A tyrosine sits on a short helix of our target, a YdaS family helix-turn-helix protein from Burkholderiales, offering a binder both a broad ring to lean on and a hydroxyl for hydrogen bonding. Facing it is an 89-residue minibinder with two helices. All structures and binding outcomes here are computed predictions, not measurements.

The target: MSTHNPSVPAIQEAIRRAGGTQSALARLLGKKQPHIYKWLHSRNPLRPENCRAIELATGVRRQDLRPDDWWVHWPELAAPAQTPTQEAEHA

The starting binder: SLEQQLQDSIRDFPFNKKQIRKLRRRLRRERRRLRRAIKKGDKKKAKKTLEIVISIIILIISLKIQNRRLKRRIRRLKRLVARERKNNQ

The two are predicted to dock like this:
């Protein structure tokens, strides 16, 4: 049993947006497919720099990629928690 | 593009097969470690090793499911790419 990695659902959404394969996401990011595989099976949440890269390439939000602590890394985004459309899945 | 989507799928499929082979080798090693821990009566090691064995089995199943989906995707994409090439002639 792997330790829960909270980044995995959002990485999978990024894969879907990229075309549905790990290779497709890797290509968009300028990385190799094994990097995506490692991210999906990591015990740790995705590193902040990779969160930014995925957001730029796919539109998947950094907040969703690190849902447990994104405010620590990007405190400037905490004000957008006041934006009504930011968290559509909570509607 | 359809061609790029096909090549990406063709790349992911054999990678997953390779990981399954690696995991099966690791699974055999961990099962042997589990048996030895049980024989020695090392309950803490046996519990830890059992958890690893179960996690490897779950991962192998997940990769097999992914590859079943990729196989269907590759078949579909091959048809679509062939149609696209014929239409561009």
């Amino acid at each position: 049993m792997s330790t829960h990695n909270p980044s995995v659902p959002a990485i999978q959404e990024a894969i879907r947006r990229a075309g549905g394969t790990q290779s497709a996401l890797a290509r968009l990011l300028g990385k190799k497919q094994p990097h995506i595989y490692k991210w999906l099976h990591s015990r740790n949440p995705l590193r902040p720099e990779n969160c930014r890269a995925i957001e730029l390439a796919t539109g998947v939000r950094r907040q969703d990629l690190r849902p447990d602590d994104w405010w620590v890394h990007w405190p400037e985004l905490a004000a957008p928690a006041q934006t009504p459309t930011q968290e559509a899945e909570h509607a | 593009s359809l061609e790029q989507q096909l090549q990406d799928s063709i790349r992911d499929f054999p990678f997953n097969k390779k990981q399954i082979r690696k995991l099966r080798r690791r699974l055999r090693r961990e099962r042997r470690r589990l048996r030895r821990a049980i024989k020695k009566g090392d309950k803490k090691k046996a519990k830890k090793t059992l958890e690893i064995v179960i996690s490897i089995i779950i991962l192998i199943i997940s990769l097999k499911i992914q590859n079943r989906r990729l196989k269907r995707r590759i078949r579909r994409l091959k048809r679509l790419v062939a149609r696209e090439r014929k239409n561009n002639q």

That tyrosine is the target's Y37. On the binder's first helix, F15 and Q19 rest against it, while D8 and D12 reach the target's stretch from Q22 to R27. The second helix meets target H41 through L59, and target G19 and T21 through R73. Each mutant is built from, and compared with, the best design so far: the working design.

Q: Binder F15 lies against target Q33, P34 and Y37, while K48 and R69 have no steady partners. Is binding better after F15Q, K48A and R69M, or not?

A: Not. It's predicted to be far worse, and the binder has no reliable placement. Losing the phenyl ring is the likeliest cause, though these changes aren't separated.

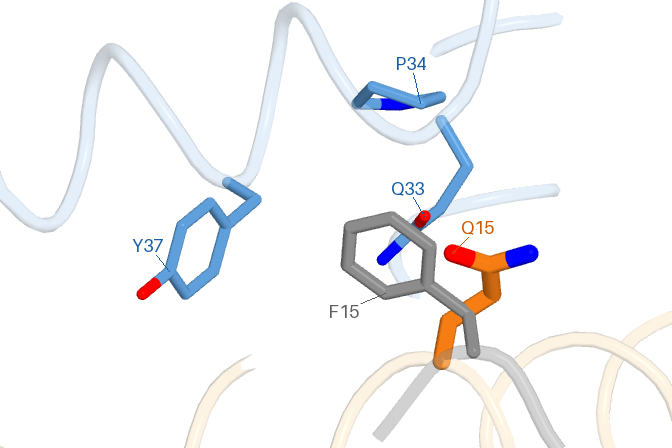
F15Q beside target Q33, P34 and Y37, with the old side chain gray, the new one orange and target residues blue. Each close-up shows one of several predicted models, with close polar atoms joined by dashes; the text goes by what most predictions agree on, which may be fewer bonds.

Q: Does F15H alone, replacing that same ring against target Q33, P34 and Y37, reduce affinity?

A: Yes, predicted affinity drops sharply, and no clear binding arrangement emerges. Histidine is aromatic but smaller and more polar, which suggests this patch wants a greasy ring.

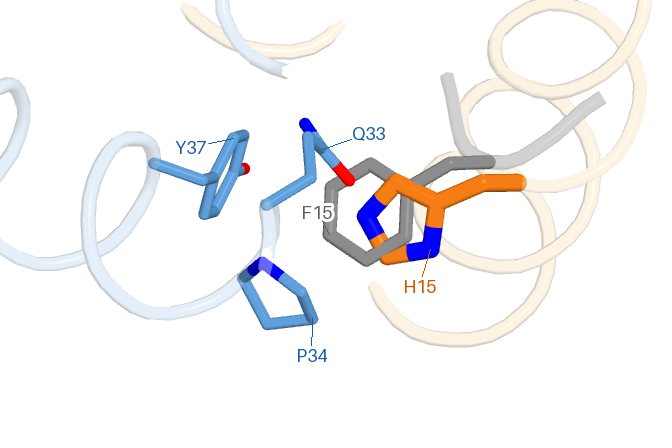
F15H, overlaid on the earlier pose, with target Q33, P34 and Y37.

Q: Binder S55 touches target M1 and hydrogen bonds to its backbone. S55H: keep or toss?

A: Toss; modelled binding worsens. The binder's position becomes uncertain, perhaps because a bulky ring cannot stand in for serine's small hydroxyl in this arrangement.

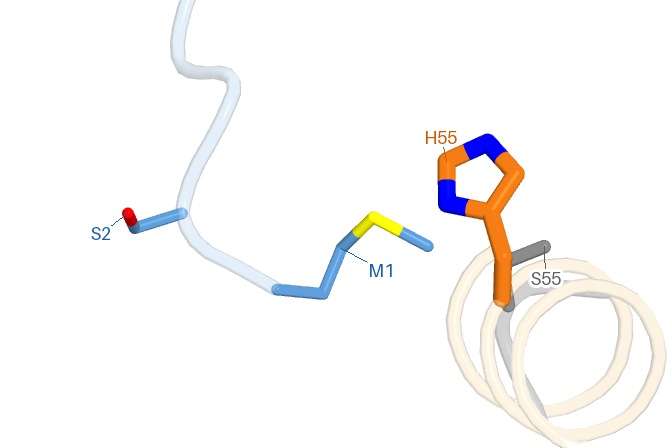
S55H near target M1 and S2.

Q: Binder L59 rests on target H41. Would the L59T mutant lose grip?

A: No, its grip is expected to tighten, and it becomes the working design. T59 only grazes H41. A smaller, more polar neighbor may suit the histidine, but the contacts don't explain the gain.

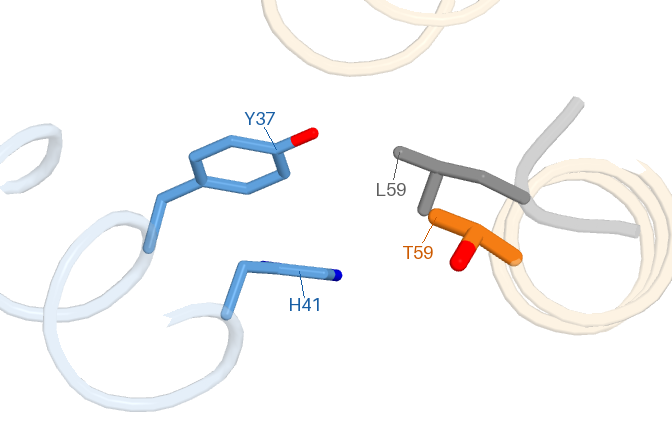
L59T with target Y37 and H41.

Q: Binder S9 brushes target T21, and L63 leans on target Y37. True or false: S9A with L63T would boost affinity.

A: True, predicted affinity rises, and both changes stay. A9 still just brushes T21, whereas T63 keeps the Y37 packing and adds a hydrogen bond to it. Binder T59 also settles against target H41, and Q66 hydrogen bonds to target Q22. Pairing threonine's hydroxyl with tyrosine's is a plausible reason, although alanine's preference for helices could contribute.

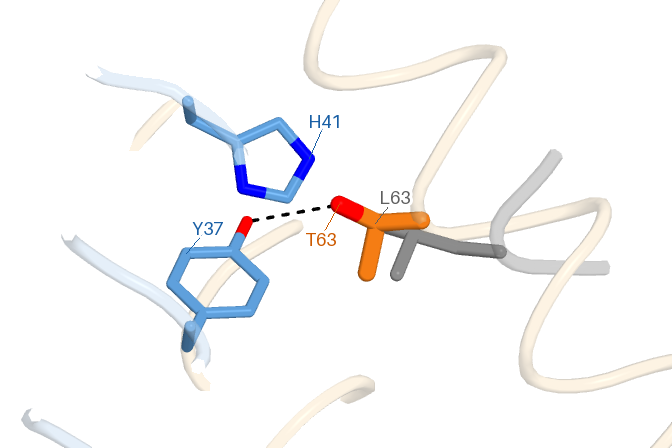
L63T with target Y37 and H41.

Q: In this working design, neither binder R21 nor S55 steadily touches the target. Is binding better after R21P and S55H, or not?

A: Better, says the prediction, so both carry forward. P21 has no steady contact, but H55 hydrogen bonds to the backbone of target H41 and lies against R43. Binder E51 gains a salt bridge to R43, and N16 bonds to target Q33 while touching Y37.

Why does S55H fare differently now? Possibly the serine no longer has a bond to lose, and the intervening changes let histidine reach new partners. Proline, which tends to bend helices, may also matter.

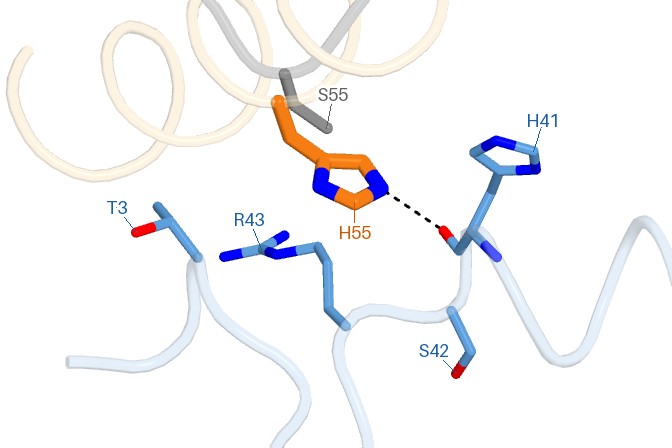
S55H among target T3, H41, S42 and R43.

Q: Binder D8 forms a salt bridge with target R27 and touches T21 and S23, while S62 hydrogen bonds to target H41. Do D8Q and S62L reduce affinity?

A: Yes, computed affinity falls steeply, leaving no trustworthy complex. Glutamine lacks the charge and leucine lacks the hydroxyl, so either loss could be responsible.

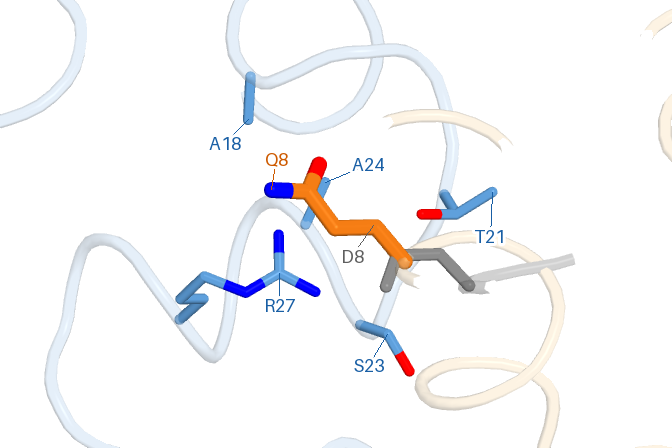
D8Q, overlaid on the earlier pose, near target T21, S23, A24 and R27.

Q: Binder Q5 grazes target G19, F15 covers target Q33, P34 and Y37, and N16 bonds to Q33 and touches Y37. With Q5L, F15E and N16S, would the binder lose grip?

A: Yes, its predicted grip loosens greatly. L5 rests against G19, but E15 only skims Q33 and P34, and S16 holds nothing steadily. Binder D12 also shifts its packing from target Q33 to S23. Trading the ring for a charge probably hurts, in line with the other F15 mutants.

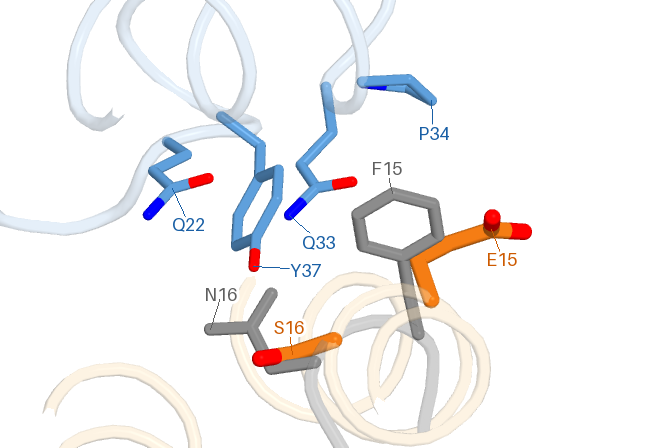
F15E and N16S with target Q22, Q33, P34 and Y37.

Q: Binder E51 has a salt bridge to target R43, I52 just reaches that arginine, and A9 brushes target T21. True or false: A9S, E51T and I52L would boost affinity.

A: False; predicted affinity stays about level, and the working design stands. S9 and L52 keep the same faint contacts, while T51 skims target M1, S2, T3 and R43. The salt bridge looks dispensable, as exposed charge pairs often are.

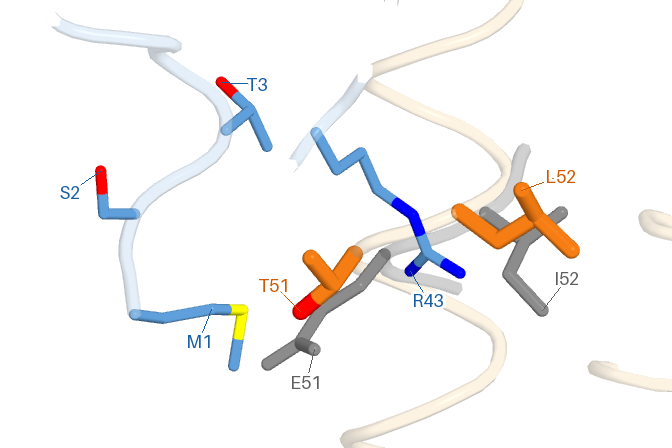
E51T and I52L near target M1, S2, T3 and R43.

Q: Binder L50 has no lasting contact with the target. L50F: keep or toss?

A: Either, since modelled binding hardly moves; the working design retains leucine. F50 finds no partner on the target, so its extra bulk presumably has nothing to work with.

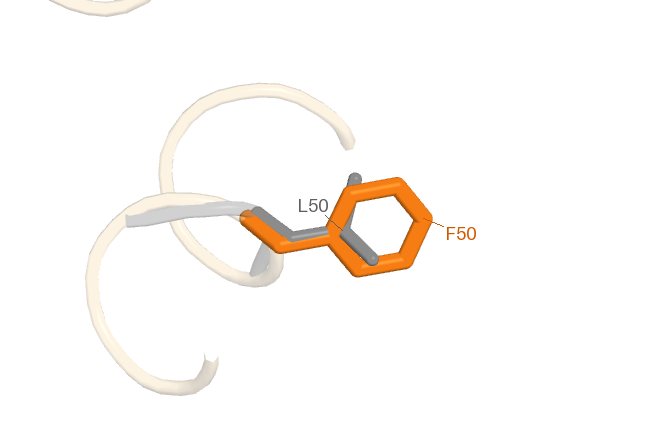
L50F, with no target residue close enough to show.

Q: Binder D8 pairs with target R27, N16 meets target Q33 and Y37, and S62 bonds to target H41. Is binding better after D8Y, N16K and S62G, or not?

A: Not. The prediction is far worse, with no dependable docking. Again D8 and S62 disappear together, so their roles remain tangled. Lost polar pairings are a likely cause, and glycine may also loosen the helix.

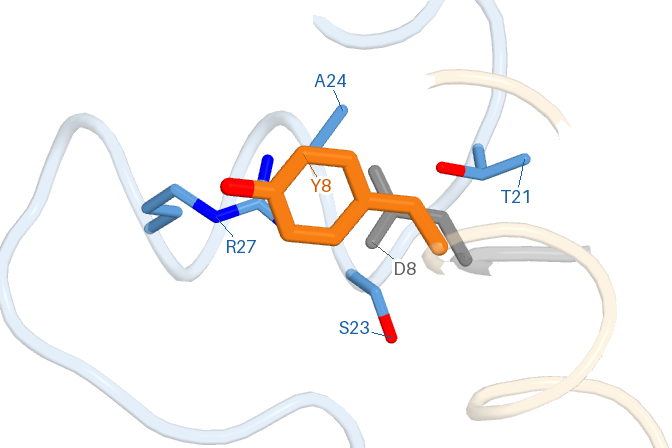
D8Y, overlaid on the earlier pose, with target T21, S23, A24 and R27.

Q: Binder I52 makes only glancing contact with target R43. Does I52T reduce affinity?

A: No, predicted affinity seems steady, and the change isn't adopted. T52 hydrogen bonds to R43, but binder E51 loses its salt bridge and binder R26 brings its positive charge near the same arginine. These effects may cancel.

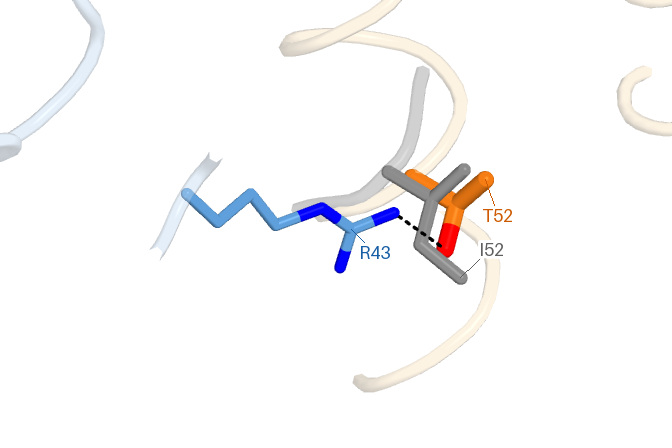
I52T beside target R43.

Q: Binder D12 hydrogen bonds to the backbone of target Q22 and S23 and to the S23 side chain, and it touches Q33. D12T: keep or toss?

A: Toss; computed binding worsens dramatically, and the binder can't be placed with confidence. Aspartate's carboxylate suits the exposed backbone NH groups at the start of a helix, which is where Q22 and S23 sit. Neutral, branched threonine probably cannot reproduce that fit.

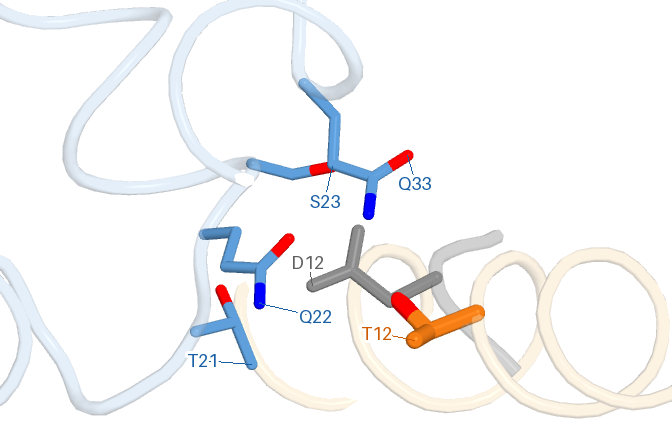
D12T, overlaid on the earlier pose, with target T21, Q22, S23 and Q33.

Q: Binder P14 and I38, on the first helix, lack steady target contacts, and I52 grazes target R43. With P14G, I38V and I52T, would the binder lose grip?

A: No, its modelled grip tightens, making this the working design. T52 again bonds to R43, with binder R26 nearby and the E51 bridge gone. Binder Q66 gains a hydrogen bond to target H41, while N16 loses its bond to target Q33. Since I52T alone is about neutral, P14G or I38V likely contributes, perhaps by adjusting how the helices sit.

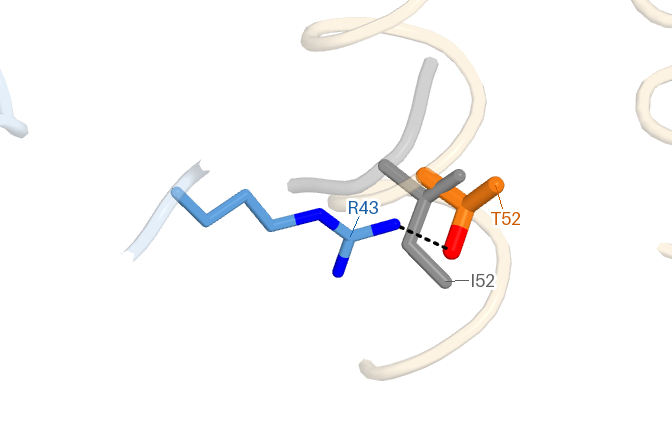
I52T with target R43.

Q: Binder F15 covers target Q33, P34 and Y37, and T63 touches and hydrogen bonds to Y37. True or false: F15Y with T63E would boost affinity.

A: False; predicted affinity goes down. Y15 preserves the ring's contacts. E63 still touches Y37 but bonds to target H41 instead, while binder H55 lets go of H41 and R43, and S62 loses its H41 bond. The longer glutamate may be displacing its neighbors, though tyrosine's added hydroxyl can't be cleared.

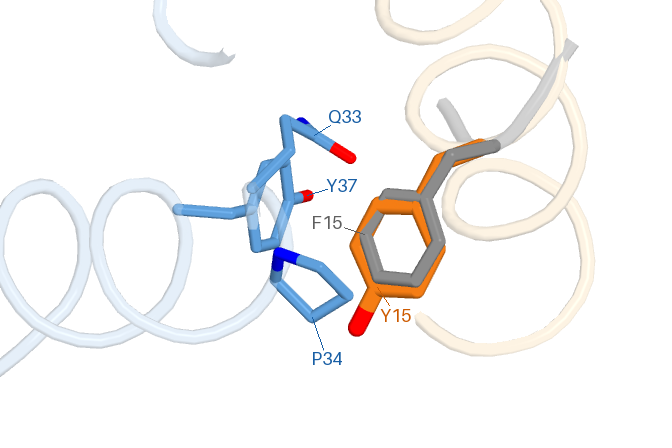
F15Y against target Q33, P34 and Y37.

Q: Binder S62 hydrogen bonds to target H41. Is binding better after S62T, or not?

A: Not better; it's predicted to be about unchanged, so serine stays. T62 keeps the bond, suggesting that either small hydroxyl residue will do. Binder Q66 loses its H41 bond, but R26 no longer crowds target R43.

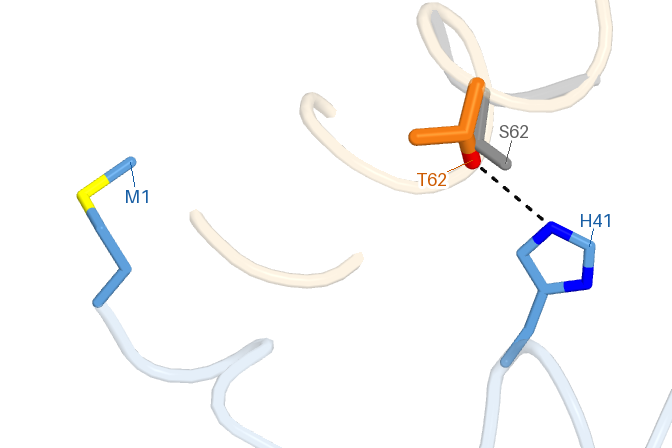
S62T with target M1 and H41.

The best design overall carries S9A, P14G, R21P, I38V, I52T, S55H, L59T and L63T. It is predicted to bind far better than the start, with a confidently modelled interface.

Its sequence: SLEQQLQDAIRDFGFNKKQIPKLRRRLRRERRRLRRAVKKGDKKKAKKTLETVIHIIITIISTKIQNRRLKRRIRRLKRLVARERKNNQ

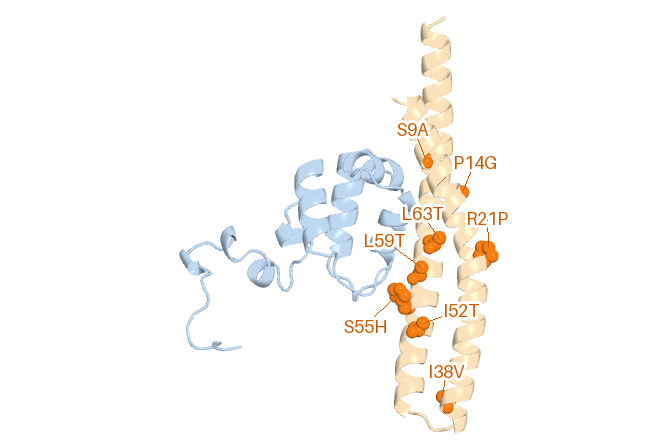
The final complex, with the target pale blue, the binder pale orange and side chains that differ from the start as orange spheres.

So what does this target want? On the binder's first helix, the predictions favor aspartate at 12 for the backbone of target Q22 and S23, and phenylalanine at 15 for the Q33, P34 and Y37 patch. A single change at either is enough to upset the modelled complex. A negative charge at 8, facing target R27, also looks worth keeping, although it is only ever removed alongside S62.

On the second helix, the predictions favor compact polar side chains: threonine at 59 and serine or threonine at 62 beside target H41, and threonine at 63 for Y37. Histidine at 55 can engage H41 and R43, but it depends on context, appearing in an improved design only alongside other changes. Positions 50 to 52 are more forgiving.

The predictions argue against smaller polar or charged replacements for F15, against stripping out D8 and S62 together and, more tentatively, against a long acidic side chain at 63. Weigh each new hydrogen bond against the contacts it displaces.